An antibody Fv against a bacterial integron gene cassette protein

A tyrosine on one strand of this integron gene cassette protein stood at the centre of the site, surrounded by the antibody's heavy-chain loops and followed in sequence by two histidines. Every structure and outcome here was computed, and each judgement about binding came from a prediction, never from a measurement.

The target: MITKIKAPVSVISVYDHKKRVFRPSAVIWEGRRYKIVKLGYHHAFRTGKTFFHVFSAASETVYFKLVLNTDNLSWEVEEISDGQAD

The starting Fv: VH: QVQLQESGPGLVKPSETLSLTCTVSGGSISTRNVLWGWIRQPPGKGLEWIGSILSSGFTNYNPSLKSRVTISVDTSKNQFSLKMNSMTAADTAVYYCARSLGYDGLTWVPLGYVSFAYWGQGTLVTVSS VL: QSALTQPPSVSGAPGQRVAISCTGSSANIGAGGDVHWYQQLPRTAPKLLIYGNDERPSGVPDRFSGSQSGTSASLVITGLQPEDEADYFCQSFDGGIEAAVFGTGTKVTVL

Predicted structure:
């Protein structure tokens, strides 16, 4: 089941300067910690002067669409999926 | 050389579901950092992107079609597929499967750079009562 | 806007130069999405002609070139040949709707 949300979320992220890679390593959602084990798509968009980065990433059990606001470095979750067919 | 071949019915009745399969040869569906996509072209018209999938299962769909489209991968058969519900006459088109260029050396698949380098021959799907 | 705008047709004599414009918006080409170009000969699948704004895949002659500026892109064919008579489509990514978007298509006629 895919659920569209626009809710604040905590993200533990890493920047590896040697590989020039930025990645979320874990998502904390509703009091639970989800280790990110799959990396998918990235893109960006702009609303007004603010750039947002969109990341599709998954734990073992949950898929997340995460949005980073570059003005204040805050994260939101836009979509959550538990692998259930639509 | 990677080669793609569409297969499935050429005729679908209105309101029914289209099922197409793309068989990959000369390469693996599990190739890292490539997208597998479906694109269609109504007769005499332009190209419309339907959606894409990574072999890891991440999908991206055209918003205008998203409610009725499912794309999936079967790694054991080296195939990916398109299912499109509720077909109408407006869905009559040539359907292509395609693979993107490889994006080796990148951690994320960069949707902003995706181009489709390998195409199947296309299959005409007619929606007719 | 769900499509990139191209002129419906352009024409030229053999040996001449033709240019095809591709006009997008701040949501796609103007947001840093690369522009790709496809050639489609009659009754065939599209063929990738230019990717990443200006890169040619192996086997594409250097008389094909691409460029991007602002919210627009251009495909230029120099030394036009009869086999260049085809439909040409640009493509980018629209981050606002999260979709690959194709241009409306341009028919090139060789006179």
């Amino acid at each position: 089941m895919i659920t569209k949300i626009k809710a604040p979320v905590s993200v533990i992220s890493v920047y590896d300067h040697k590989k020039r890679v930025f990645r979320p390593s874990a998502v904390i959602w509703e009091g639970r910690r989800y280790k990110i084990v799959k990396l998918g798509y990235h893109h960006a968009f702009r609303t007004g002067k603010t750039f947002f980065h969109v990341f599709s990433a998954a734990s073992e059990t949950v898929y997340f669409k995460l949005v980073l606001n570059t003005d204040n470095l805050s994260w939101e979750v836009e979509e959550i999926s538990d692998g259930q067919a639509d | 050389q990677v080669q793609l071949q569409e297969s499935g019915p050429g005729l679908v009745k209105p309101s029914e579901t289209l099922s197409l399969t793309c068989t990959v040869s000369g390469g693996s569906i599990s190739t890292r950092n490539v997208l597998w996509g479906w694109i269609r072209q109504p007769p005499g018209k332009g190209l419309e992107w339907i959606g894409s999938i990574l072999s890891s299962g991440f999908t991206n769909y055209n918003p205008s079609l998203k409610s009725r489209v499912t794309i999936s991968v079967d790694t054991s058969k080296n195939q990916f597929s398109l299912k499109m519900n509720s077909m109408t006459a407006a869905d009559t088109a040539v359907y292509y499967c395609a693979r993107s260029l490889g994006y080796d050396g990148l951690t994320w698949v960069p949707l902003g750079y995706v181009s489709f380098a390998y195409w199947g021959q296309g299959t005409l799907v007619t929606v007719s009562s | 806007q769900s499509a990139l705008t191209q002129p419906p047709s352009v024409s030229g004599a053999p040996g001449q130069r033709v240019a095809i414009s591709c006009t997008g918006s701040s949501a796609n080409i103007g947001a840093g999405g690369d522009v790709h170009w496809y050639q489609q000969l009659p009754r065939t699948a599209p063929k990738l002609l230019i990717y990443g704004n200006d890169e040619r895949p192996s086997g594409v002659p250097d008389r094909f070139s691409g460029s991007q500026s602002g919210t627009s892109a251009s495909l230029v064919i120099t030394g036009l040949q009869p086999e260049d008579e085809a439909d040409y489509f640009c493509q980018s990514f629209d981050g606002g709707i999260e979709a690959a978007v194709f241009g409306t298509g341009t028919k090139v006629t060789v006179l």

Numbering runs sequentially along each chain. Antibody residues are labelled heavy or light, and all others belong to the target.

At the start, heavy Leu35, Leu54 and Phe58 lay against that tyrosine, Tyr41. CDR-H3 ran alongside the strand, making backbone hydrogen bonds to Gly40 and His42, while CDR-L3 covered His43. This design was the first baseline.

Candidate 1. With light F93G and E98G, both in CDR-L3, the predicted effect was strongly negative. Light Phe93 had rested against His43, and light Glu98 had hydrogen-bonded to that histidine and formed a salt bridge with Lys65. The variant had no reliable pose. Removing both side chains probably left His43 poorly supported and the loop more flexible, though neither mutation could be blamed alone.

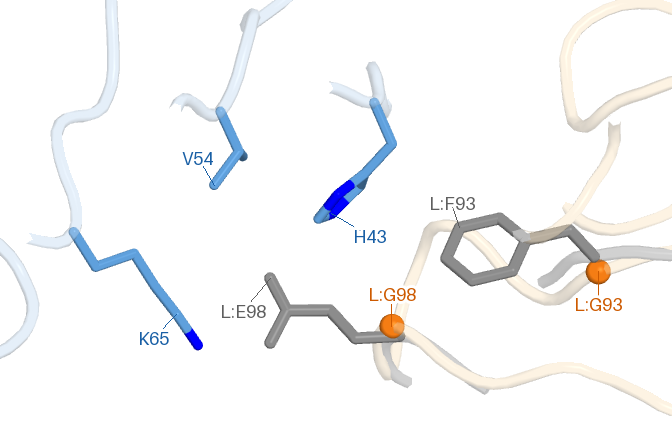
Light F93G and E98G laid onto the baseline pose near His43, Val54 and Lys65, with old side chains gray, new ones orange and target residues blue. Each close-up shows one of several predicted models, with close polar atoms joined by dashes; only those that persist from model to model count as bonds in the text.

Candidate 2. Heavy T107P and P110D, in CDR-H3, came out ahead in the prediction. Heavy Pro107 kept the threonine's contacts with Val21 and Leu39, and heavy Asp110 hydrogen-bonded to His42, which the old proline had only grazed. Between them, heavy Trp108 traded some contacts, losing a hydrogen bond to the Phe22 backbone. A carboxylate suits a histidine, and proline may have steadied the loop, so either could have helped. The pair entered the baseline.

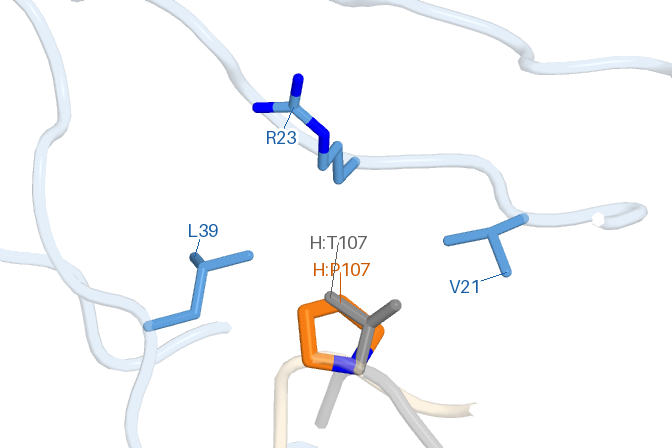
Heavy T107P beside Val21, Arg23 and Leu39.

Candidate 3. Light G32S in CDR-L1 and G96R in CDR-L3 were together predicted to stabilize the complex. Neither glycine had made lasting contact. Light Ser32 now hydrogen-bonded to the Ala44 backbone and light Ala31 reached Arg46, although light Glu98 lost its hydrogen bond to His43. Light Arg96 found no consistent partner in this model. The serine offered the more visible explanation, but it was not tested alone, and both were kept.

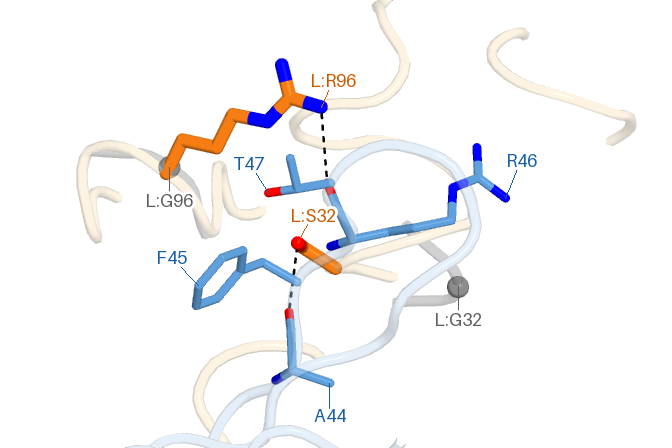
Light G32S and G96R near Ala44, Phe45, Arg46 and Thr47, with the old binder laid onto the new pose.

Candidate 4. Light E98A, in CDR-L3, scored level with the baseline and was not adopted. Alanine gave up the Lys65 salt bridge and most of the contact with His43. The glutamate had also sat near Glu78 and Glu79, so relief from repulsion may have offset the loss.

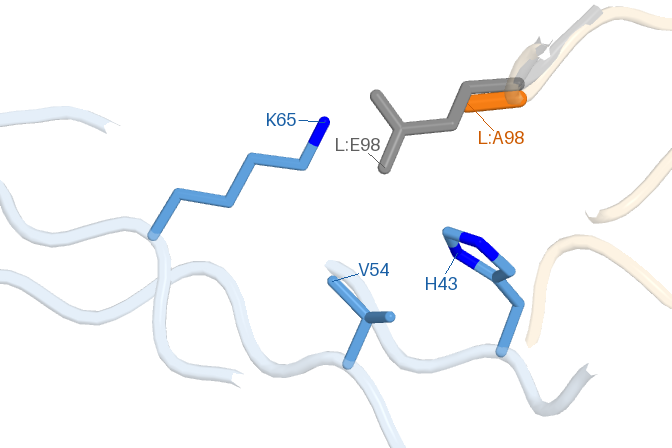
Light E98A with His43, Val54 and Lys65.

Candidate 5. Light G95Y and E98Q, again in CDR-L3, fell far behind in the prediction. Light Gly95 had made a backbone hydrogen bond to His43, but the variant could not be placed with confidence. Since alanine had been tolerated at light 98, suspicion fell on the tyrosine, which may have been too bulky for so close an approach.

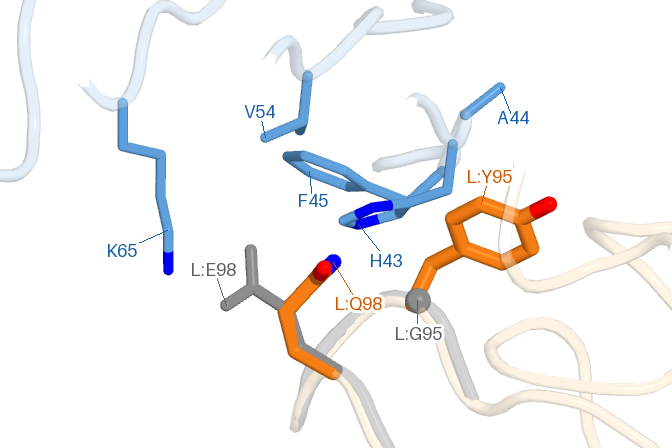
Light G95Y and E98Q laid onto the baseline pose, among His43, Ala44, Phe45, Val54 and Lys65.

Candidate 6. For heavy L106H, in CDR-H3, the predicted effect was neutral. Leucine and histidine alike only brushed Val21, suggesting that this side chain contributed little at the rim of the site. The baseline kept its leucine.

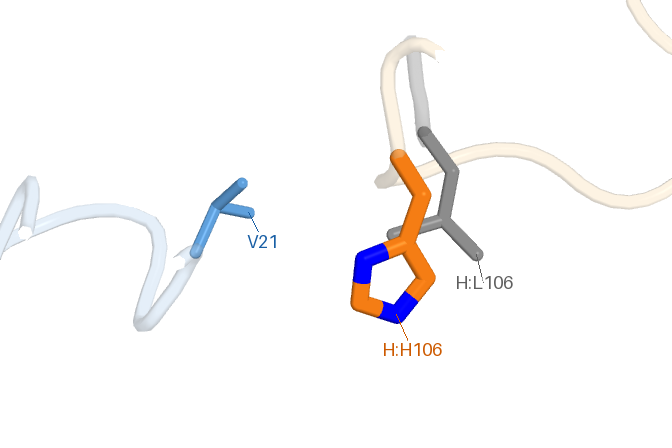
Heavy L106H next to Val21.

Candidate 7. Heavy Y61F in CDR-H2 and D110L in CDR-H3 were predicted to destabilize the complex severely. No dependable pose emerged. Heavy Tyr61 had scarcely reached Asp86, whereas heavy Asp110 had hydrogen-bonded to His42. Leucine's side chain cannot make that bond, so it was the likelier cause, though the pairing left this unproven.

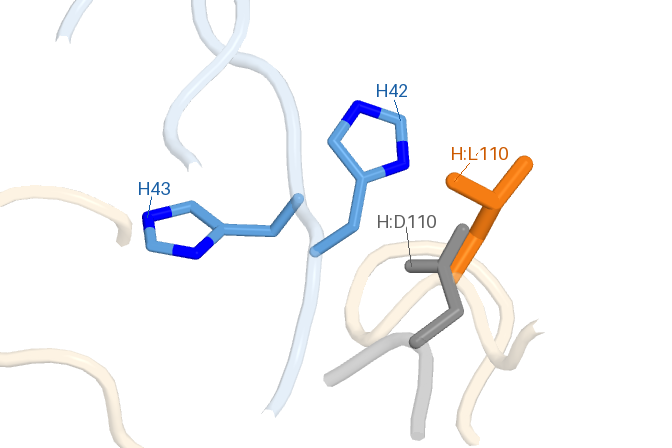
Heavy D110L with His42 and His43.

Candidate 8. On its own, heavy D110E in CDR-H3 scored above the baseline. Glutamate preserved the hydrogen bond to His42 and also lay against that residue. Nearby, heavy Val109 gained contact with Tyr41 and heavy Leu111 with His43, while light Ala31 left Arg46. The extra methylene apparently let the carboxylate reach its partner with a snugger fit. Glutamate was carried forward.

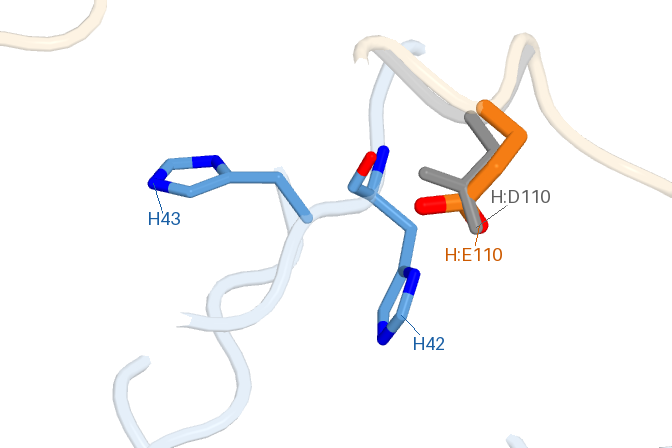
Heavy D110E beside His42 and His43.

Candidate 9. Heavy S56P in CDR-H2 and W108Y in CDR-H3 had a positive predicted effect. The serine had hardly met Lys38; now the backbone of heavy Pro56 hydrogen-bonded to Tyr63, and heavy Ser55 bonded to Lys38. Heavy Tyr108 lost the tryptophan's contact with Val21 but still fitted against Leu39, Tyr41, His42 and Phe55. A few other contacts with Leu39 and Tyr41 lapsed. Proline may have set CDR-H2 in a useful shape while the smaller ring sufficed, but their shares could not be separated. Both joined the baseline.

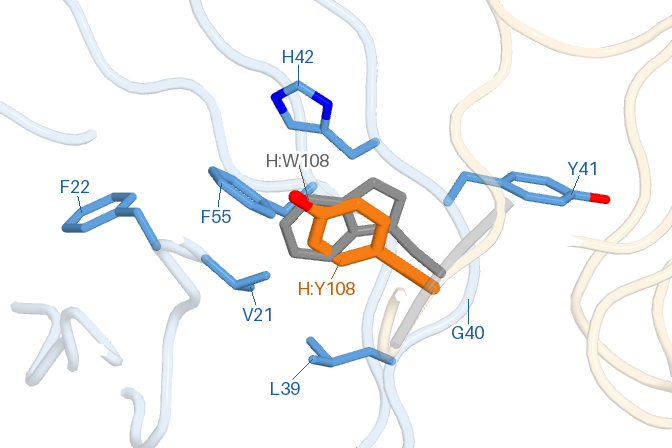
Heavy W108Y among Val21, Phe22, Leu39, Gly40, Tyr41, His42 and Phe55.

Candidate 10. The CDR-H3 mutations heavy L106E and V109L scored far below the baseline. Heavy Glu106 lost the faint contact with Val21, while heavy Leu109 retained the backbone bonds to Gly40 and His42 and added contact with Tyr41. These contacts did not explain so large a drop. One possibility was the loss of valine's beta-branching, which favors an extended strand.

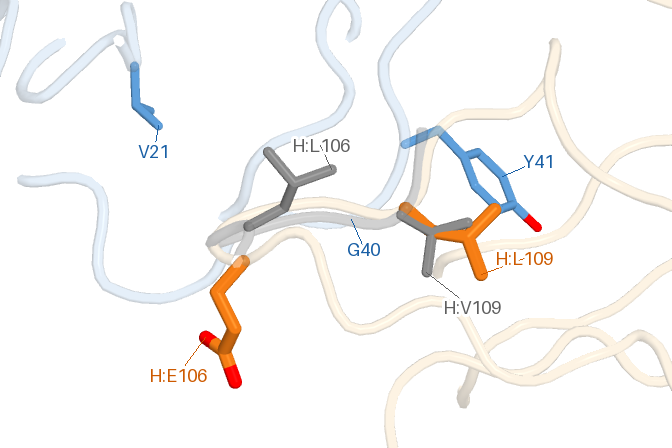
Heavy L106E and V109L near Val21, Gly40 and Tyr41.

Candidate 11. Heavy E110R, in CDR-H3, was predicted to destabilize the complex. Arginine lost the hydrogen bond to His42 and made only glancing contact, and heavy Leu111 came away from His43. This single mutation suggested that length was not enough, and that His42 preferred an acceptor to a positively charged donor.

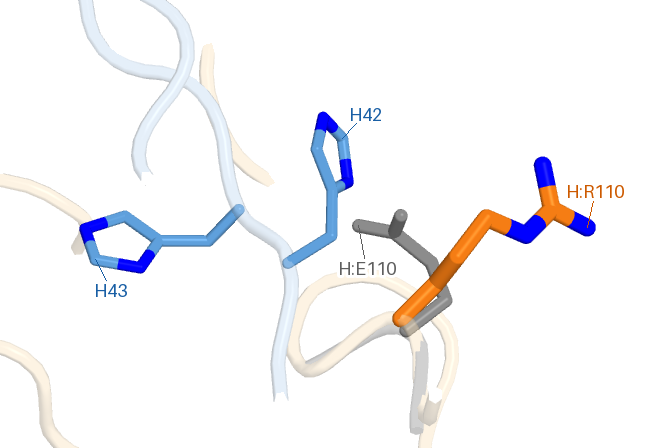
Heavy E110R with His42 and His43.

Candidate 12. With heavy E110Q and L111I in CDR-H3, the design came out far behind in the prediction. Heavy Ile111 kept the leucine's contacts with Tyr41 and His43 and its backbone bond to His42. Heavy Gln110, however, made no hydrogen bond to His42, and light Gly95 lost its bond to His43. New CDR-H2 contacts evidently did not compensate. The missing charge probably mattered, although isoleucine's different shape may also have hurt.

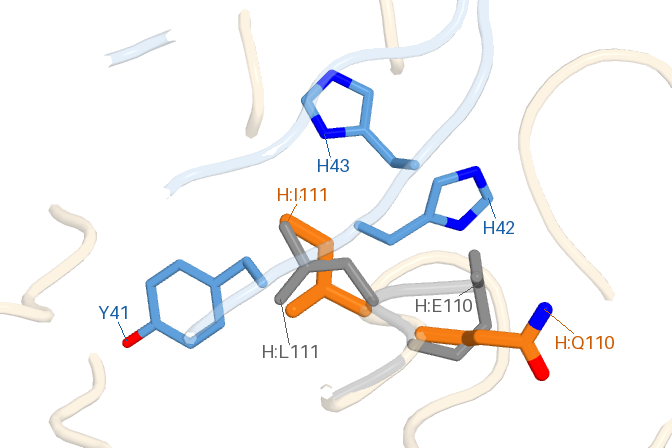
Heavy E110Q and L111I beside Tyr41, His42 and His43.

Candidate 13. The predicted effect of light G95F, alone in CDR-L3, was heavily negative. Glycine's backbone had bonded to His43, whereas with phenylalanine no trustworthy pose was found. As with the tyrosine in candidate 5, the ring presumably lacked room, or the turn needed a conformation that glycine adopts most easily.

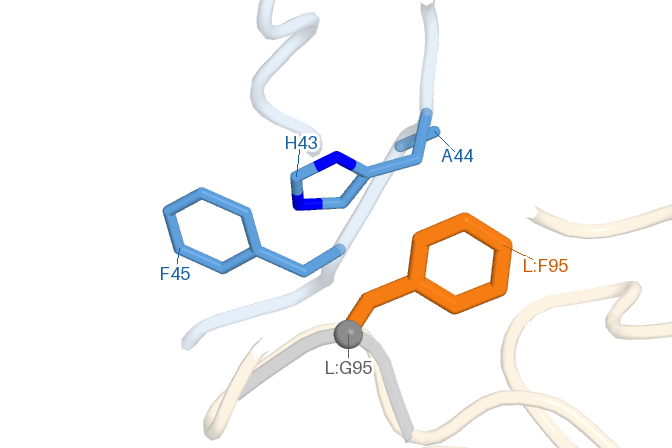
Light G95F laid onto the baseline pose near His43, Ala44 and Phe45.

Candidate 14. Heavy T59V in CDR-H2 and E110P in CDR-H3 scored below the baseline. Heavy Val59 gained a backbone hydrogen bond to Tyr41, which the threonine had only skimmed. Restoring the original proline removed the bond to His42, while heavy Tyr108 left Phe55 and heavy Leu111 left His43. Those losses seemingly outweighed the gain.

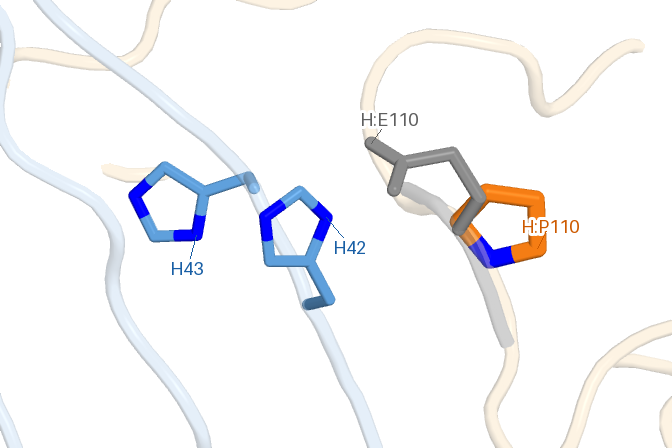
Heavy E110P next to His42 and His43.

Candidate 15. Heavy P107G and E110D, both in CDR-H3, were predicted to destabilize the complex greatly. Glycine surrendered the proline's contact with Val21 and nearly all of that with Leu39. Aspartate kept the His42 hydrogen bond but lost glutamate's close packing, reversing the favorable mutation of candidate 8. A looser loop and a bare hydrophobic patch plausibly added to that cost.

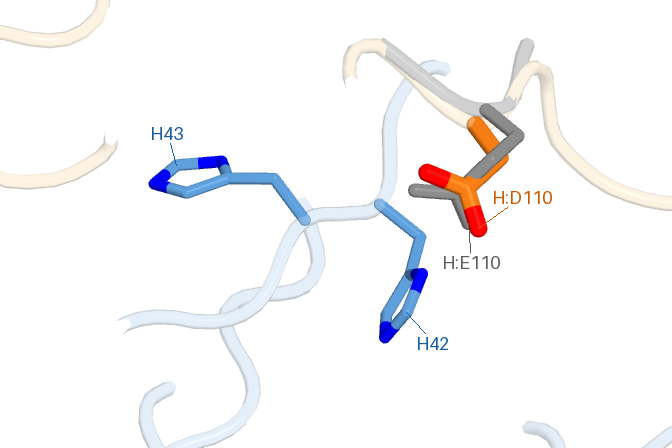
Heavy E110D with His42 and His43.

The best design overall was candidate 9, which came out far ahead of the start in the prediction and had a confidently modelled interface. It carried heavy S56P, T107P, W108Y and P110E, with light G32S and G96R. In its model, light Arg96 also hydrogen-bonded to the Arg46 backbone.

The final Fv: VH: QVQLQESGPGLVKPSETLSLTCTVSGGSISTRNVLWGWIRQPPGKGLEWIGSILSPGFTNYNPSLKSRVTISVDTSKNQFSLKMNSMTAADTAVYYCARSLGYDGLPYVELGYVSFAYWGQGTLVTVSS VL: QSALTQPPSVSGAPGQRVAISCTGSSANIGASGDVHWYQQLPRTAPKLLIYGNDERPSGVPDRFSGSQSGTSASLVITGLQPEDEADYFCQSFDGRIEAAVFGTGTKVTVL

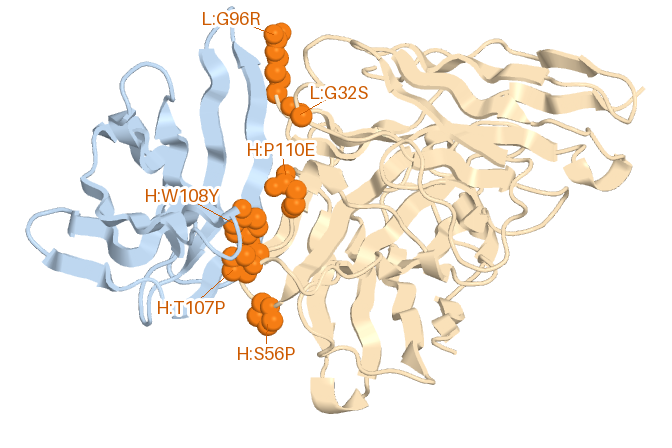
The whole final complex, with the target pale blue, the binder pale orange and side chains that differ from the start as orange spheres.

What did this target want? The predictions favored a binder built along the strand from Gly40 to His43, paired with the backbone of heavy Val109 and Leu111, with heavy Leu35, Leu54, Phe58 and Tyr108 enclosing Tyr41. The clearest preference was for a carboxylate at heavy 110 facing His42, ideally glutamate. The favored design also had an aromatic ring at heavy 108, prolines at heavy 56 and 107, and polar groups at light 32 and 96 reaching the target's backbone, though these were only tested in pairs. The salt bridge from light Glu98 appeared dispensable.

The predictions argued against an aromatic ring in place of light Gly95 and against a positive charge at heavy 110. With less certainty, they also disfavored neutral residues at heavy 110, glycine at heavy 107, and stripping light Phe93 and Glu98 away from His43 together.